An exposed β-strand poses a mixed chemical problem: its backbone offers hydrogen bonds, while the side chains around it range from oily to charged. The site here, on a bacterial Lrp/AsnC family transcriptional regulator, has such a strand with a helix alongside. All structures and binding outcomes below are computed, not measured.

Target sequence: MSMNQELDRADRAILTALQQDNKMPQRKIATLVNLSAPAVQRRIKRMEEAGIIQANIAVVNPAKVDQSITIFVEVEMESERIDLYEGAKRTFAGIPEIQQCYYVTGEADFLLIVNVKSMADYESLTRQLFFENNNVKRFKTFVVMDRVKVGLSLPI

Starting binder, 81 residues: SLFGLPYEEIKGATAEEILEIIKNIFKKGEVKTLDFFLNYLKNRFRKFPEIPLDIGFITPEGVVEFHLDPELMKKILKILE

Modelled complex:
């Protein structure tokens, strides 16, 4: 906790560089931030251990892997019982087609981002998750017509 | 409004008007996915004819949403068959 209380300007510059190119050589990062390569490496390791860098993963283009349909789903639950909400969180978290799941305020309880190969696959998913056995009062389906900007980058 | 985009819930439209709006949304798109989407609607309406469908589209111009009650779903299905 104490080791990651405050990010300095070099930490922020390293994070910015890695968000743009996670394969950027540490020597190049070191030049950009005016540090030695070993110092950059220690800072990256510290930020990984502290959970500031959550993961080092590839971002895959859905269209290139036959997952060309993105859908936003708003889910409203029938009951406000906490055990049912926690069950729903675990269920949604375990579904590979659900890329993102957010517990939110407002009329909806959950917002889902879903990627599927076809609307037929989406229809099957909605039967499984919403129609057949869940405490789901209603859900709204928003078909995404254009992925104008999709990413996880933060403006640090 | 959803995601801070312009937002319109289409109310009072006929089945024909709804299908025309949907077709125009897909016409501005890049793919021949309209036929697959219409098949989805037919299958969905046949399998759960008494459960309303809340469906929308997120486009660069904004968000368009429909609430399709069972009566409207039945009329749409007749047009699509």
């Amino acid at each position: 906790m104490s080791m990651n209380q405050e990010l300095d300007r070099a930490d922020r510059a390293i994070l910015t560089a890695l968000q743009q190119d996670n394969k950027m050589p540490q020597r190049k990062i070191a030049t950009l931030v005016n540090l030695s390569a070993p110092a950059v490496q220690r800072r990256i390791k510290r930020m990984e251990e502290a959970g500031i860098i959550q993961a080092n993963i590839a971002v895959v283009n859905p269209a290139k892997v036959d997952q060309s349909i993105t859908i936003f789903v708003e889910v409203e639950m029938e009951s406000e019982r906490i055990d049912l909400y926690e069950g729903a969180k675990r269920t949604f978290a375990g579904i590979p087609e659900i890329q993102q799941c957010y517990y939110v305020t407002g009329e909806a309880d959950f917002l889902l981002i879903v990627n599927v190969k076809s609307m037929a696959d989406y229809e099957s998913l909605t039967r499984q998750l919403f129609f057949e056995n869940n405490n789901v009062k209603r859900f709204k389906t928003f078909v995404v017509m254009d992925r104008v900007k999709v990413g996880l980058s933060l403006p640090i | 409004s959803l995601f801070g985009l312009p937002y319109e819930e289409i109310k009072g439209a006929t089945a024909e008007e709804i299908l025309e709006i949907i077709k125009n949304i897909f016409k501005k798109g890049e793919v021949k996915t309209l036929d697959f989407f219409l098949n989805y609607l037919k299958n969905r309406f046949r399998k759960f004819p008494e459960i309303p469908l809340d469906i929308g589209f997120i486009t660069p111009e904004g968000v368009v949403e429909f609430h399709l009650d069972p009566e409207l779903m039945k009329k749409i299905l007749k047009i699509l068959e």

In the starting model, binder strand 2 pairs with target T141, V143 and M145, and binder helix 2 lies against the target helix bearing M119 and F131. Each variant mutates the incumbent, meaning the best binder so far, and is compared with it.

What happens to binding of the target when the binder carries F26Y/F48Y?

Prediction: Binding probably improves, and this variant becomes the incumbent. Both rings gain a hydroxyl. Y26 in helix 1 still rests on target M145, while loop residue Y48 keeps target F131 but loses R127 in this model. Binder V31, T33 and F36 gain contacts with target M145, I69 and S118, respectively. The binder may be seated more snugly, though neither mutation can be credited alone.

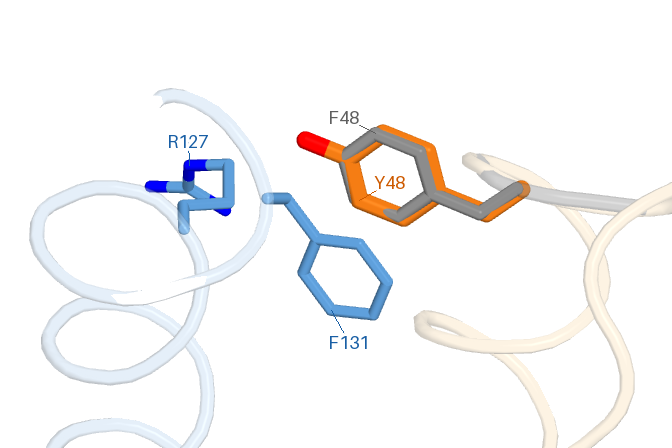
F48Y beside target R127 and F131, with the old side chain gray, the new one orange and target residues blue. Dashes in these pictures mark polar contacts in a single prediction; only those that persist from model to model count as bonds in the text.

Before I put F37V on the order sheet, is it expected to hurt binding?

Prediction: Yes, modelled binding suffers. F37 in helix 2 sits against target M119 and V143, which the shorter valine only grazes. The contacts just gained by binder V31, T33 and F36 also disappear, suggesting that the ring both fills a hydrophobic space and positions its neighbours.

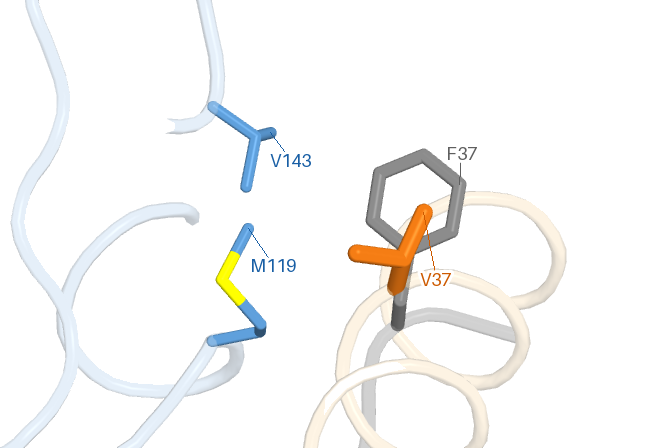
F37V with target M119 and V143.

Does V31I/G56I give this binder better predicted affinity than the incumbent has?

Prediction: No, far poorer computed affinity. In the incumbent, loop residue V31 touches target M145, and G56 in strand 2 makes backbone hydrogen bonds with target T141 and V143. The variant cannot be placed reliably on the target. A branched side chain replacing glycine may obstruct strand pairing, but V31I could contribute too.

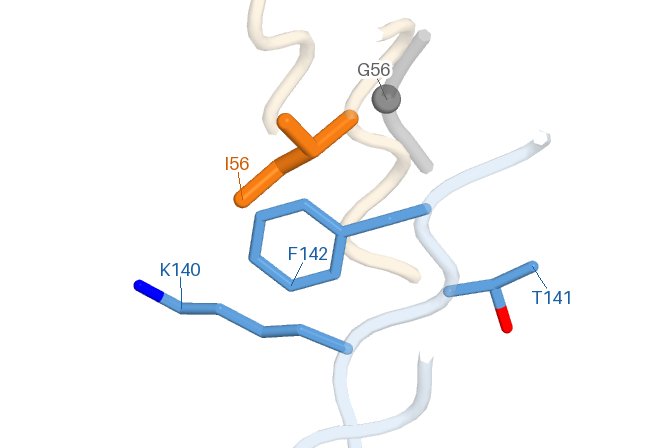
G56I with target K140, T141 and F142.

Would the G29Y variant be expected to bind better or worse than the incumbent?

Prediction: Better, and G29Y is carried forward. G29 in helix 1 has no consistent contact with the target, whereas tyrosine reaches target M145. An aromatic face suits methionine's polarizable side chain, and probably helps binder I25, Y26 and V31 shield it from water.

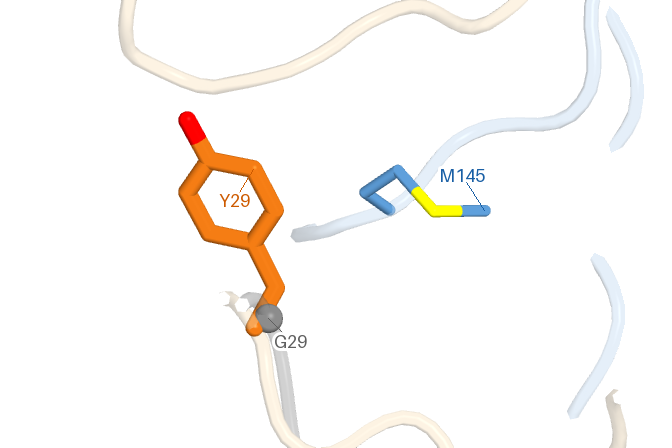
G29Y with target M145.

What happens to binding when the binder carries G56L/F57I?

Prediction: Binding probably deteriorates sharply. In the incumbent's strand 2, G56 hydrogen-bonds to target T141 and V143, and F57 lies against target V143 and M145. No dependable complex emerges for the variant. Both variants that replace G56 fare badly, hinting that there is no room for bulk, although neither isolates that mutation.

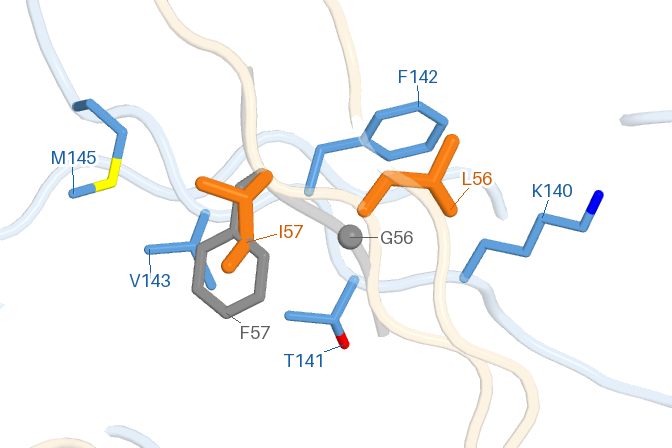
G56L/F57I with target K140, T141, F142, V143 and M145.

Before I order Y40R, should I expect it to hurt binding?

Prediction: Yes, computed binding suffers greatly. Y40 in helix 2 nestles among target M119, Y122 and E123; with arginine, the binder's placement becomes uncertain. Arginine might seem a good partner for target E123, but a flexible, charged chain is probably a poor substitute for a ring against methionine and tyrosine.

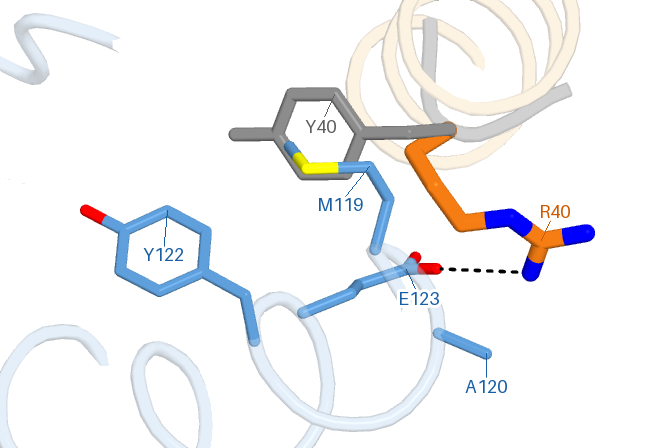
Y40R with target M119, A120, Y122 and E123.

Does T59I give better predicted affinity than the incumbent has?

Prediction: No, poorer modelled affinity. Threonine and isoleucine at this strand 2 position both touch target M145, and binder L2 even gains a contact with target F142. The contacts do not explain the decline.

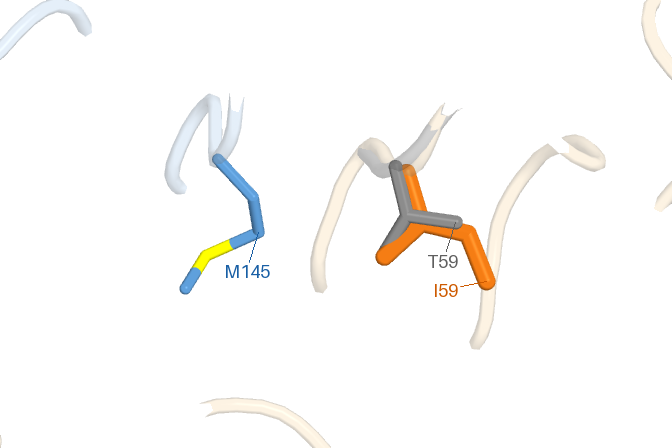
T59I with target M145.

Would the I51L variant be predicted to bind better or worse than the incumbent?

Prediction: Worse. This loop position meets target F131 with either side chain, so the contacts offer no clear cause. The two are equal in size but branch at different carbons, and isoleucine's shape may simply fit better.

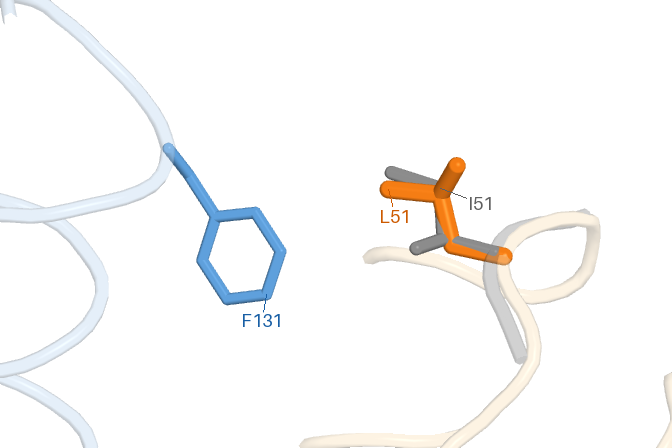
I51L with target F131.

How does binding respond when the binder carries Y26F/F37L?

Prediction: Binding probably deteriorates. Position 26 in helix 1 keeps its contact with target M145, but L37 in helix 2 only brushes target M119 and V143, where phenylalanine sat firmly. Binder Y29, T33 and P60 lose target M145, I69 and D146, respectively, while binder L2 gains target F72 and F142 and binder F36 gains target I69. The resemblance to F37V points toward the missing ring, without excluding a cost from Y26F.

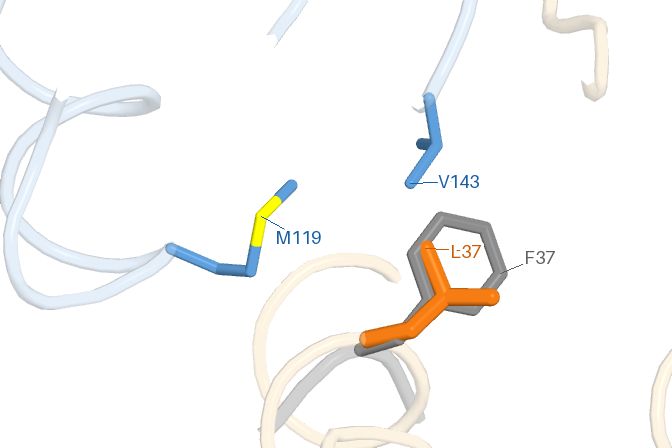
F37L with target M119 and V143.

Before T33K goes on the order sheet, is it predicted to hurt binding?

Prediction: Yes, modelled binding suffers severely. Loop residue T33 leans on target I69, and with lysine there is no trustworthy bound arrangement to inspect. A long, charged side chain plausibly fits badly where compact threonine meets a hydrophobic surface.

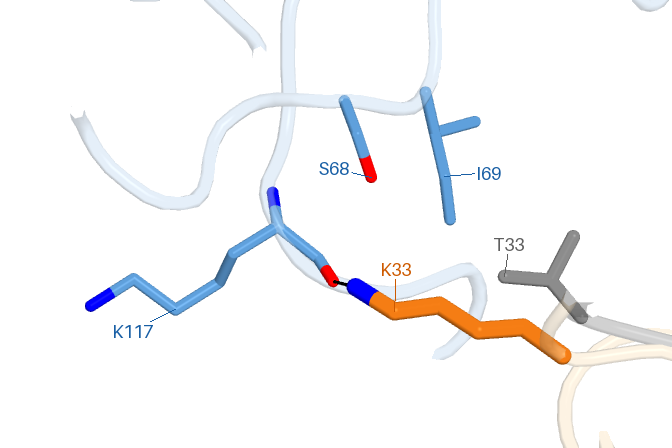
T33K with target S68, I69 and K117.

Does I55K give this binder better computed affinity than the incumbent has?

Prediction: No, far poorer predicted affinity. I55 in strand 2 presses against target T141, whereas the lysine variant has no well-defined position on the target. Isoleucine favors strands and tolerates burial, so lysine may both weaken the strand and bring a charge into a sheltered spot.

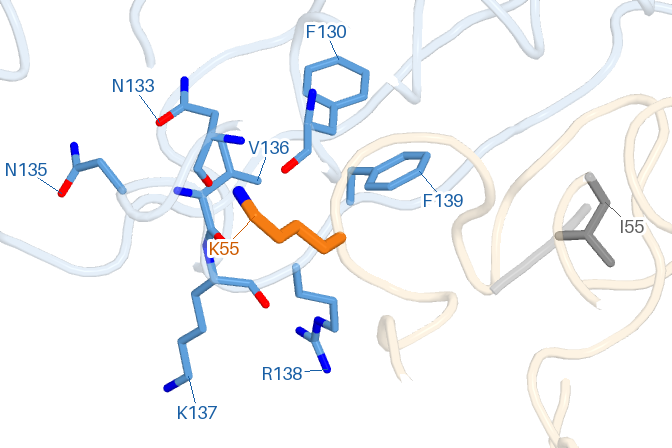
I55K, laid onto the earlier design's pose, with target residues including F130, V136, R138 and F139.

Would the F36D variant be expected to bind better or worse than the incumbent?

Prediction: Far better, and F36D joins the incumbent. F36 in helix 2 touches target M119. Aspartate contacts both target S118 and M119 and adds a hydrogen bond to the M119 backbone. That residue lies at the start of a target helix, where free backbone NH groups welcome a carboxylate, so the gain plausibly comes from capping the helix.

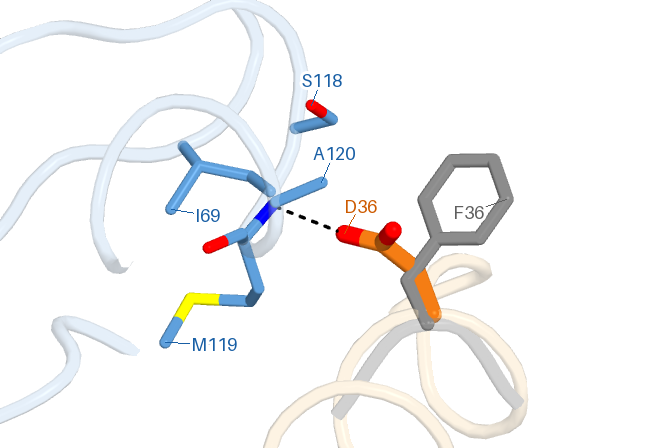
F36D with target I69, S118, M119 and A120.

What happens to binding when the binder carries K47Q/D54W?

Prediction: Binding probably stays level, and the incumbent stands. K47 in helix 2 holds a positive charge near target R127; neutral glutamine removes it and makes only glancing contact. In strand 2, W54 trades aspartate's salt bridge with target R138 for packing against it, keeping the contact with target K140 and the backbone hydrogen bond to T141. The two effects may each be small, or may cancel.

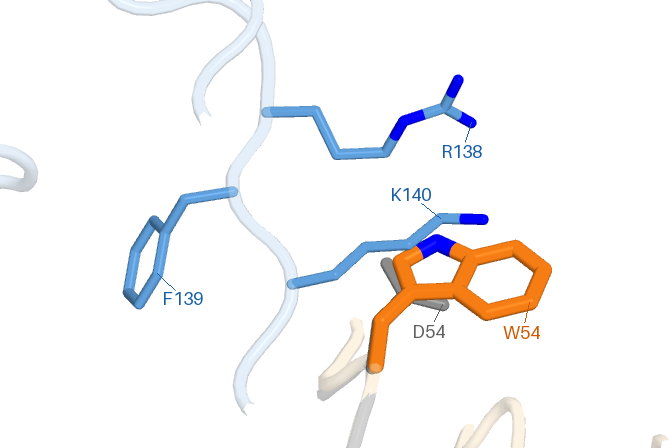
D54W with target R138, F139 and K140.

Before I order Y40K, tell me: is it expected to hurt binding?

Prediction: Yes, computed binding suffers greatly. The helix 2 tyrosine spans target M119, Y122 and E123, and lysine leaves no convincing model of the complex. Together with Y40R, this suggests that the position needs its ring, rejects positive charge, or both.

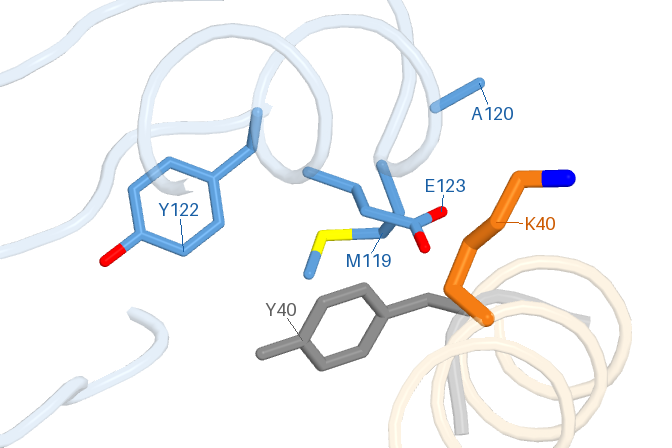
Y40K with target M119, A120, Y122 and E123.

Does D54P give better predicted affinity than the incumbent has?

Prediction: No, modelled affinity is about equal, so D54 stays. Proline gives up the salt bridge to target R138 but retains the contact with target K140 and the backbone hydrogen bond to T141. Since proline has no backbone NH, that bond presumably uses its carbonyl, which may explain why strand 2 tolerates it.

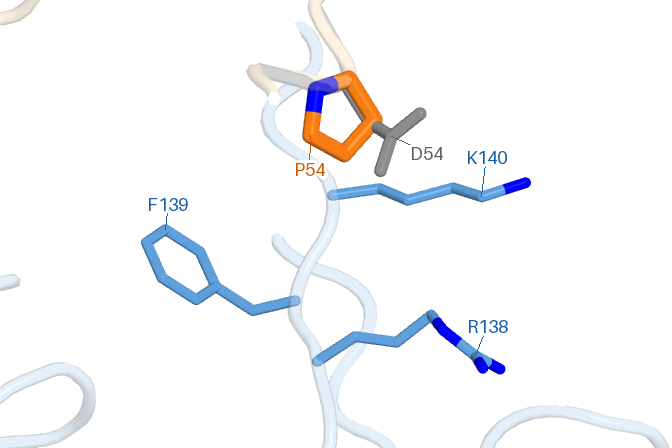
D54P with target R138, F139 and K140.

Would the V63S variant be predicted to bind better or worse than the incumbent?

Prediction: Neither; it is about the same and is not kept. V63 in strand 3 touches target F142, while serine makes no lasting contact. Binder E65 loses its salt bridge to target K140, and the backbone of binder L2 gains a hydrogen bond to target E74. The lost contacts may be peripheral, or offset by the new one.

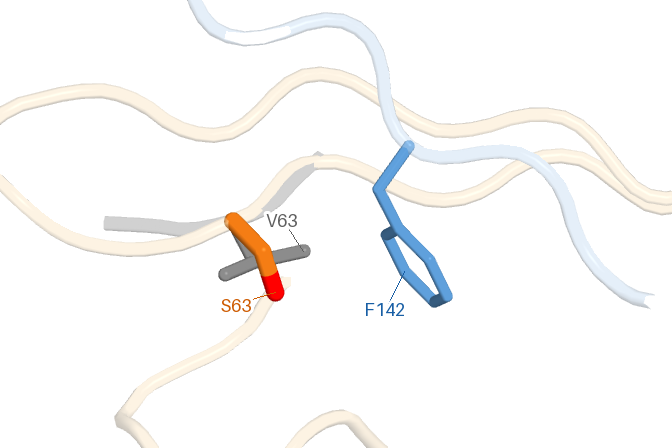
V63S with target F142.

What becomes of binding when the binder carries D54E?

Prediction: Binding probably stays level, leaving the incumbent in place. Glutamate preserves the charge in strand 2 but not the salt bridge to target R138, and binder F3 loses target L111. The contact with target K140 and the backbone bond to T141 persist, again suggesting that the salt bridge adds little.

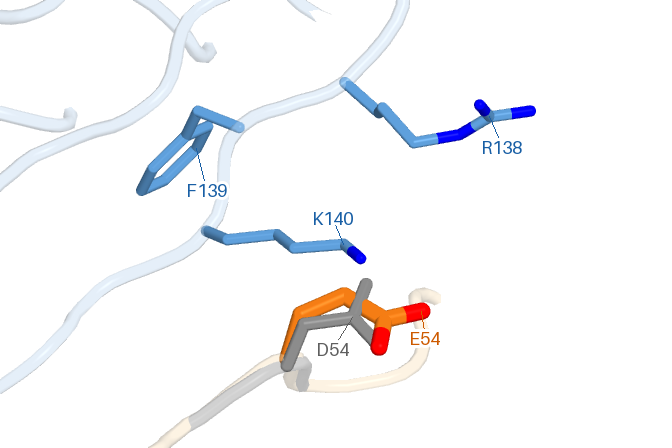
D54E with target R138, F139 and K140.

Before I put D54V on the order sheet, should I expect it to hurt binding?

Prediction: No, it is computed to be essentially neutral, and is not adopted. Valine also forgoes the salt bridge to target R138 while touching K140 and hydrogen-bonding to T141. With such different residues tolerated, this strand 2 position appears to work mainly through its backbone.

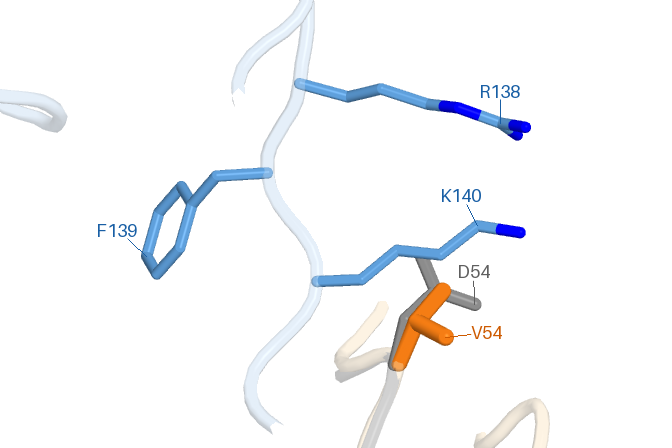
D54V with target R138, F139 and K140.

The best design overall is F26Y/G29Y/F36D/F48Y, which has a confidently modelled interface and is predicted to bind far better than the start.

Final sequence: SLFGLPYEEIKGATAEEILEIIKNIYKKYEVKTLDDFLNYLKNRFRKYPEIPLDIGFITPEGVVEFHLDPELMKKILKILE

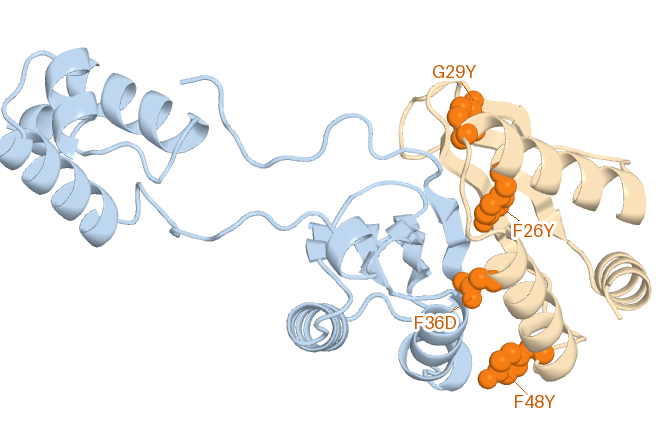
The whole final complex, with the target pale blue, the binder pale orange and side chains that differ from the start as orange spheres.

The predictions favor a binder that pairs a strand with target T141 to M145 and surrounds that pairing with well-fitted side chains. Along the binder strand, they favor hydrophobic I55, tiny G56 followed by aromatic F57, and threonine over isoleucine at 59. In helix 2, they favor aspartate at 36 to accept a hydrogen bond from the target M119 backbone, with rings at 37 and 40 against that methionine. Binder Y29 adds cover for target M145, compact T33 suits target I69, and I51 suits target F131. Tyrosines at binder positions 26 and 48 are supported only as a pair.

Binder position 54 accepts varied side chains, and 63 tolerates serine. The predictions argue against smaller aliphatic residues at 37, leucine at 51, positively charged replacements at 33, 40 or 55 and, on the evidence of double mutations, bulk at 56.